User: What surface does this 75-residue minibinder cover on its target, a lipocalin-like domain-containing protein from Leeuwenhoekiella?

Target: MYRFSFKSVNLLLGVLVLLTSCLEVKEDDRYPYTQDELMGAWETEIPLHQDEWTGITGVDLQANNQATIHLVDMSGAHEYTGSWEASGTQDLKVMEFSYDLKIEYTDPEMTRIHLGNVYVKDDQLVFSSSKLTLHKQE

Starting binder: GYERIYTKTKRKRVLIKDEDGEEVIVERDLRLDIYEHKKTGHQYAVINIYDDDGNLKVSIEIDGQAEPAKIFINN

A model of the two together, with the target as the first chain:
């Protein structure tokens, strides 16, 4: 059976990060979003529940890098306050990740960080890989 | 939904924030987990960083694995 796909190649990149500490990769040429371009309240079009989804269901990206994060996990819907950044690099020393959107919050004894590649079109904030689509709220 | 298809833990020097918010370089256990959605084939990665008592202190979820993934690696 033939099971080759580009998604399998992406898995190998994660392994290389742990096995090789000497790799250095330059930031790509993707359009860097500004804070003003991403700021706003974004939520799924209809509510999602824990039997349908686990993950972010909405973000309220506010001035001064403040954020409210709506999330569903196995215990239900949750709301967190935290921070966000548009287009940057998460540096861990051993590895570095570029992102279009970074969301960070505390829960409650650990720091949780979400790094996303996103785009904005037609009042929708779309996560490029998962295709999670958040609609701008008014 | 999602199933974990890969996991690996290694001890690495990492840049993190301490309790006072200061950036420090420390040696910690890092676990890389890769999850796959069985219907769509979408994958995402989670990097978990543990303290020396084994408590999870930082969890980084990386969404961007559809095609092609952009993971930038720095030594």
């Amino acid at each position: 059976m033939y099971r080759f796909s580009f998604k399998s190649v992406n898995l190998l990149l994660g392994v290389l990060v742990l096995l090789t500490s000497c790799l250095e990769v330059k930031e790509d040429d993707r359009y860097p979003y500004t804070q003003d371009e991403l700021m706003g309240a974004w939520e799924t079009e209809i509510p999602l529940h824990q039997d349908e989804w686990t993950g972010i269901t909405g973000v309220d990206l506010q001035a001064n890098n403040q954020a409210t994060i709506h999330l569903v996990d196995m215990s239900g819907a949750h709301e967190y306050t935290g921070s966000w950044e548009a287009s940057g690099t998460q540096d861990l020393k051993v590895m570095e990740f570029s992102y279009d959107l970074k969301i960070e919050y505390t829960d409650p004894e650990m720091t949780r960080i979400h790094l996303g590649n996103v785009y904005v079109k037609d009042d929708q904030l779309v996560f490029s890989s998962s295709k999670l689509t958040l609609h701008k709220q008014e | 939904g999602y199933e974990r298809i890969y996991t690996k833990t290694k001890r690495k020097r990492v840049l993190i924030k301490d309790e006072d918010g200061e950036e420090v370089i420390v040696e910690r256990d890092l676990r890389l987990d890769i999850y796959e959605h069985k219907k769509t084939g979408h994958q995402y990665a989670v990097i978990n960083i543990y303290d020396d008592d084994g408590n999870l202190k930082v969890s980084i979820e990386i969404d961007g694995q559809a095609e092609p993934a952009k993971i930038f690696i720095n030594n």

Expert: It covers an exposed strand edge and the adjoining loops. The binder's fourth strand pairs with target T111 to N117, between a hydrophobic patch (L92, M95, F97) and a serine loop (S128 to S130). All structures and outcomes here are computed by a prediction model, with no assay behind them.

User: Each step modifies the incumbent, the best design so far. What does L15K/E19D/I71K do?

Expert: It is predicted to be beneficial and becomes the incumbent. In the first strand, K15 keeps leucine's packing on target D91 and L92, loses a backbone hydrogen bond and adds a salt bridge to D91. Helix position 71 moves from target F97 to M95, while loop position 19 makes no steady contact. The pose shifts too, bringing binder P68 onto F97 and F72 onto L92, so no single replacement can take the credit.

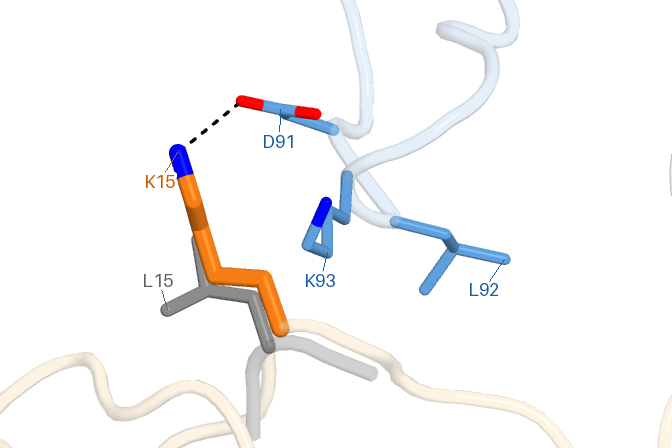
L15K beside target D91, L92 and K93, with the old side chain gray, the new one orange and target residues blue. Throughout, dashed lines are the polar contacts of just the one model drawn; only those that persist from model to model count as bonds in the text.

User: What about V58A/D63E?

Expert: Predicted affinity decreases. Both sit in the pairing strand, where position 58 only grazes the target either way. The longer E63 adds packing on target F127 and hydrogen bonds to S129 and S130, so these contacts do not explain the decline.

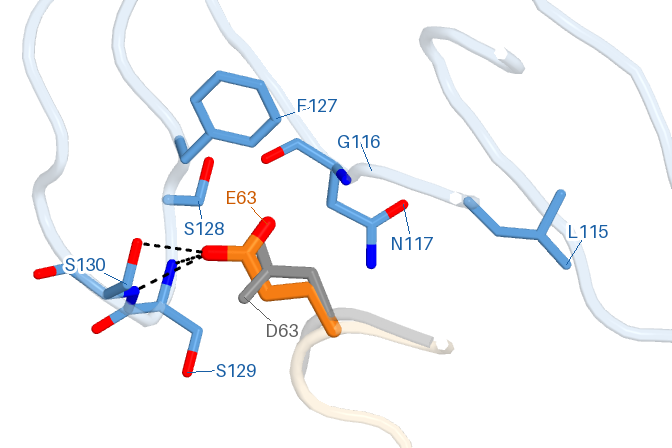
D63E near target L115 and F127 to S130.

User: And Q43I/S59P/Q65N?

Expert: The binder is far less likely to bind, by the model, and has no reliable placement. Its Q43 brushed target S129, Q65 hydrogen-bonded to the S98 backbone, and S59 paired with T111 and I113. Proline lacks the amide hydrogen that strand pairing uses, making it the likeliest cause, though it is not isolated.

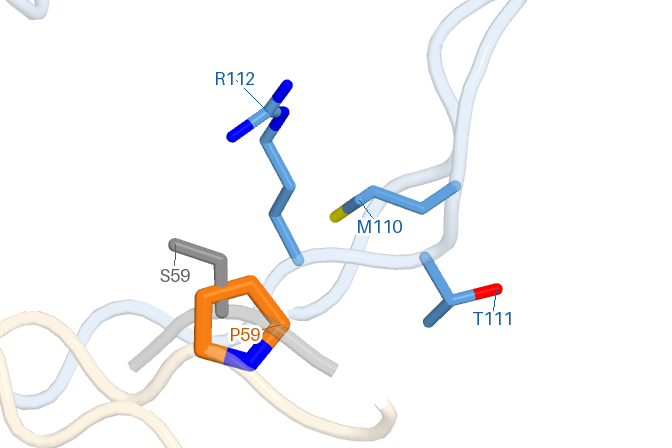
S59P beside target M110, T111 and R112.

User: What happens with F72V alone?

Expert: The modelled interaction gets much weaker. From the binder's helix, F72 lay against target L92, M95 and F97. Valine holds none of them, the pose shifts, and binder K15 stops packing on D91. The large ring probably anchors the helix on this patch.

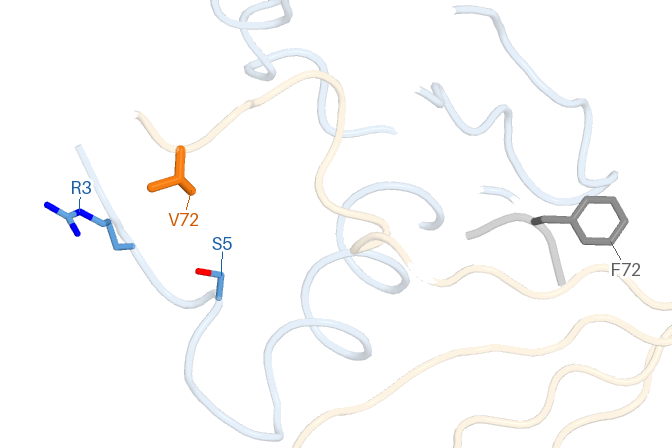
F72V near target R3 and S5, with the old binder overlaid on the new pose.

User: How does E61L/D63W/F72S fare?

Expert: It is predicted to be strongly deleterious. L61 preserves glutamate's contacts, and W63 trades target S129 for I56 and F127. S72 leaves the hydrophobic patch, the pose moves, and the salt bridge to target D91 breaks. Given F72V, losing the ring may be explanation enough.

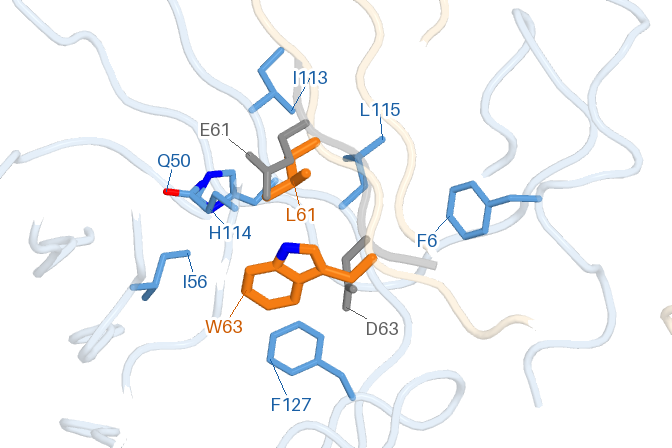
D63W and E61L near target I56, H114, L115 and F127, with the old binder overlaid on the new pose.

User: What of P68Q, in the helix?

Expert: It is predicted to stabilize the complex and is carried forward. Proline packed on target F97. Glutamine keeps that, reaches M95 and hydrogen-bonds to the E96 backbone, while binder D63 gains packing on F127. A flexible polar side chain seems to suit the patch's rim.

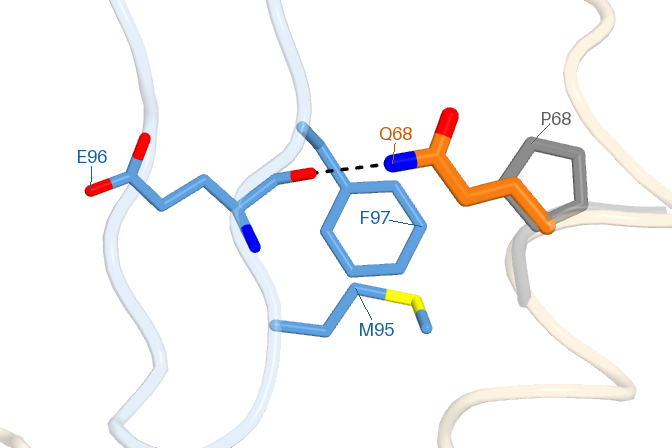
P68Q against target M95, E96 and F97.

User: And L30V/L32A, in the second strand?

Expert: Predicted affinity increases, making this the incumbent. Neither position contacts the target steadily, before or after. Binder I47 gains packing on target L92, while A69 loses its packing on F97. Smaller side chains may let the binder settle differently, but the contacts give no clear reason.

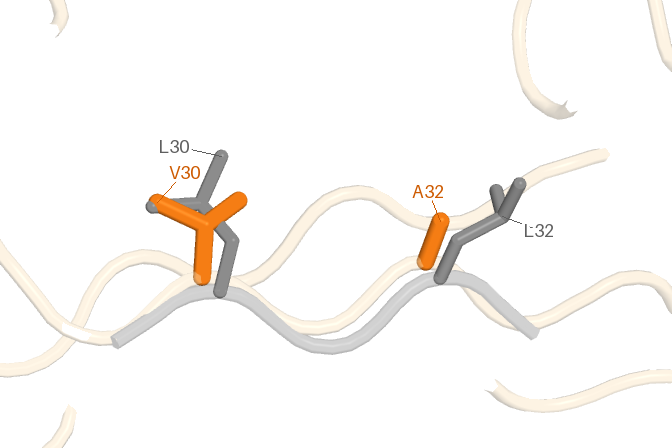
L30V and L32A, with no target residue near enough to draw.

User: What does K57V/D63N do?

Expert: The modelled interaction gets weaker. Both positions keep their strand pairing, but V57 loses lysine's hydrogen bond to the target E109 backbone, and N63 loses aspartate's contacts with F127 and S130. Binder I62 also slips off L115. Either replacement could be responsible.

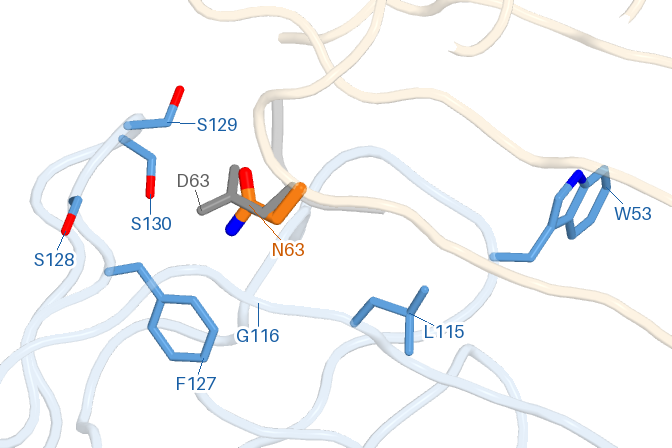
D63N near target L115, F127 and S130.

User: And Y2V/D63H?

Expert: This pair is predicted to be deleterious. Near the binder's N-terminus, valine gives up tyrosine's packing on target H49. H63 exchanges F127 and S130 for H114, N117 and S129. The lost tyrosine contact or the lost negative charge might matter, but the two cannot be separated.

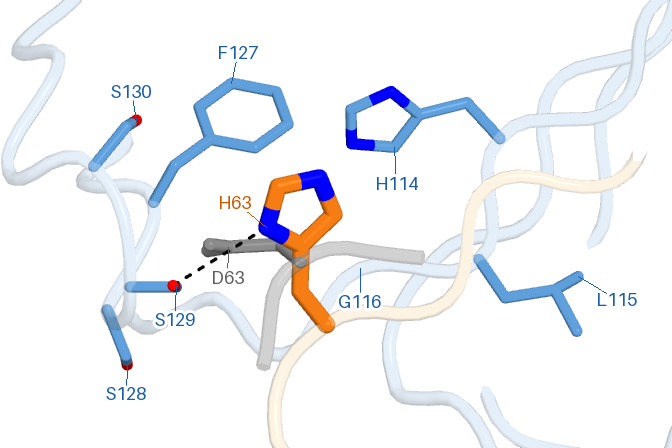
D63H among target H114, L115, F127 and S129.

User: What about E61A?

Expert: It is predicted to be neutral, so the incumbent stays. Alanine loses the packing on target H114 but keeps the backbone hydrogen bonds to I113 and L115. This position apparently contributes mainly through its backbone.

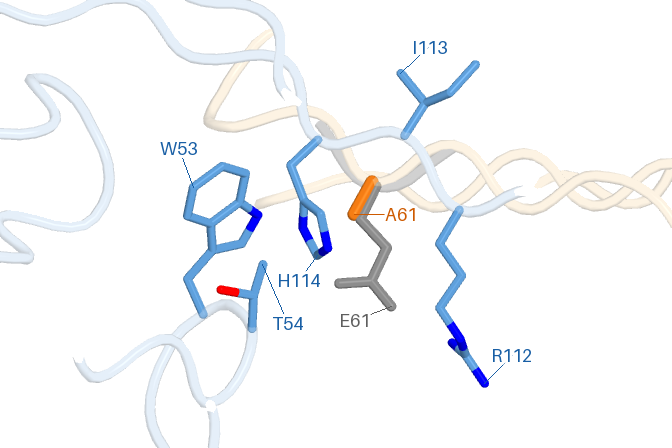
E61A beside target I113 and H114.

User: How does H42E/I62T/A69V come out?

Expert: Predicted affinity is about the same, and the incumbent stands. E42, in the third strand, keeps histidine's contacts with the target serines except a hydrogen bond to the S130 backbone. T62 loses isoleucine's packing on F97 and only skims L115, while V69 reaches F97 from the helix. Gains and losses may cancel.

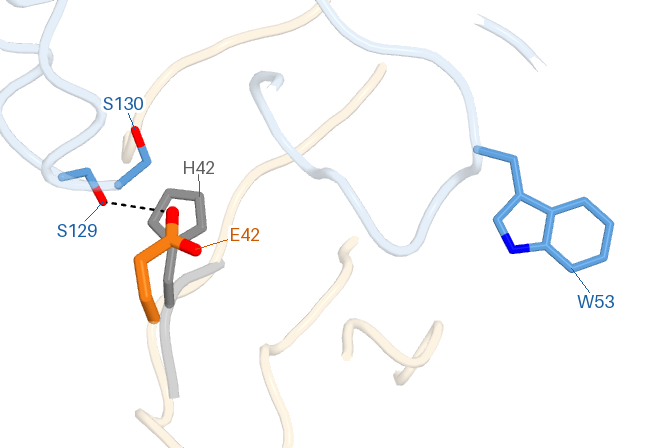
H42E near target S129 and S130.

User: And Y2L/I62T/D63P?

Expert: They are predicted to destabilize the complex greatly. Binder L2 loses target H49, while T62 still packs on F97 and L115. P63 rests on H114, giving up F127, S130 and the backbone pairing with L115. Since I62T was tolerated in the previous combination, proline interrupting the strand is the leading suspect.

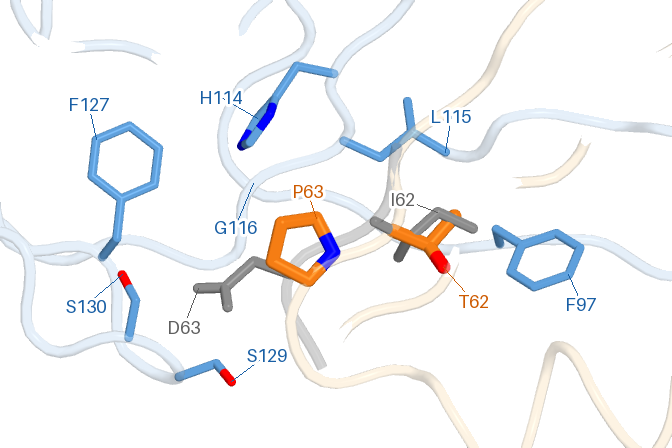
D63P and I62T near target F97, H114 and L115.

User: What happens with L56R/F72H?

Expert: The modelled interaction barely changes, and neither is kept. In its loop, R56 packs on target M110 as leucine did. H72 loses L92 but stays on M95 and F97 and hydrogen-bonds to the E96 backbone. A flat ring may supply what valine and serine could not.

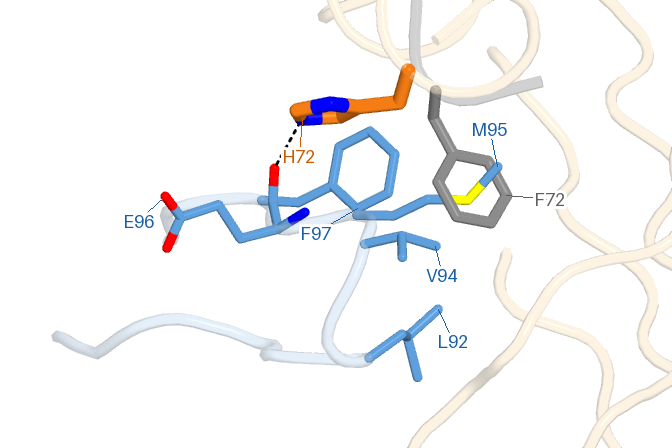
F72H beside target L92, M95, E96 and F97.

User: What about Y44F?

Expert: It is predicted to be neutral and is not adopted. The third-strand tyrosine had no steady target contact. Phenylalanine, lacking the hydroxyl, packs on target W53, but to no evident benefit.

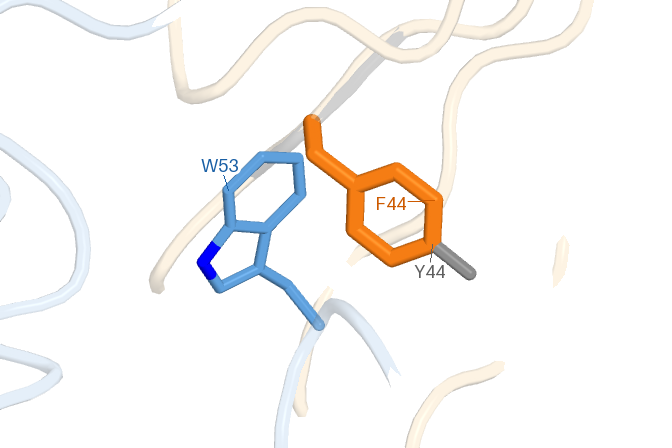
Y44F near target W53, with the old binder overlaid on the new pose.

User: And Y2R/I60V?

Expert: By the model, this design is less likely to bind. Binder R2 loses target H49. V60, one carbon smaller than isoleucine, keeps I113 and L115 but no longer reaches L92. Either loss of packing could account for the result.

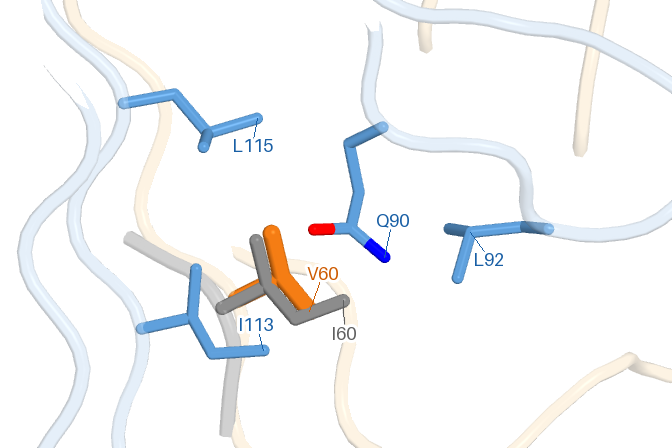
I60V facing target L92, I113 and L115.

User: What does Q68D do?

Expert: Predicted affinity holds roughly level, leaving the incumbent in place. Aspartate still packs on target M95 and F97 but drops the hydrogen bond to E96. That suggests glutamine's advantage over proline does not depend on this bond.

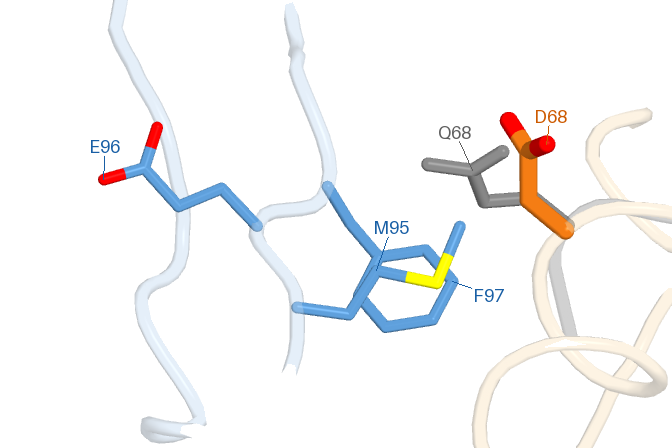
Q68D against target M95, E96 and F97.

User: And H37D?

Expert: It is predicted to be neutral, so H37 stays. Neither side chain at this second-strand position contacts the target steadily, which may be why the added charge matters little.

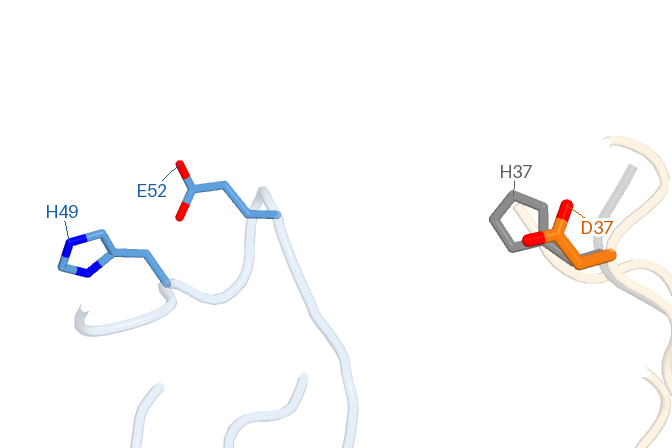
H37D with target H49 and E52.

User: How about I25V/Q68E?

Expert: The complex is predicted to be about as stable, and the incumbent remains. Binder V25 packs on target K93 as isoleucine did. E68, like aspartate, keeps M95 and F97 without the hydrogen bond to E96.

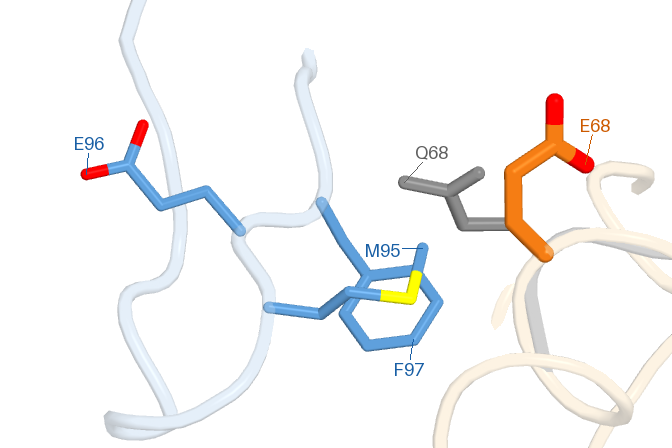
Q68E beside target M95, E96 and F97.

User: Which design is best overall, and what does this target want?

Expert: The best carries L15K/E19D/L30V/L32A/P68Q/I71K. Its modelled interface is confident, and it is predicted to bind far better than the start.

Final binder: GYERIYTKTKRKRVKIKDDDGEEVIVERDVRADIYEHKKTGHQYAVINIYDDDGNLKVSIEIDGQAEQAKKFINN

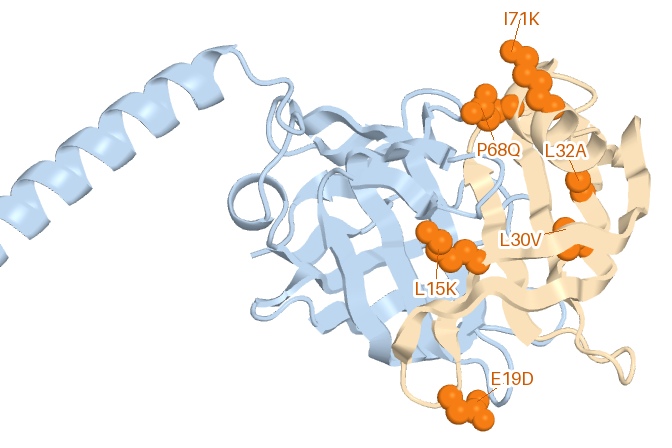
The final complex, target pale blue and binder pale orange, with side chains that differ from the start as orange spheres.

The predictions favor an unbroken binder strand from 57 to 63, paired with target T111 to L115. Avoid proline at 59 and 63, since both appeared in large losses. The side chain at 61 can be small.

They also favor covering target L92, M95 and F97. Binder 72 needs a ring there, phenylalanine or perhaps histidine, rather than valine or serine. Isoleucines at 47, 60 and 62 fill out the hydrophobic contact. At 68, glutamine does better than proline, and acidic residues are tolerated.

Around this core, they favor K15 against target D91, Y2 against H49, K57 near E109 and D63 by the serine loop, though each was changed only in combination. Smaller residues at binder 30 and 32 are favored as a pair, without touching the target. Extra contacts alone, as with F44 or E63, do not ensure a predicted gain.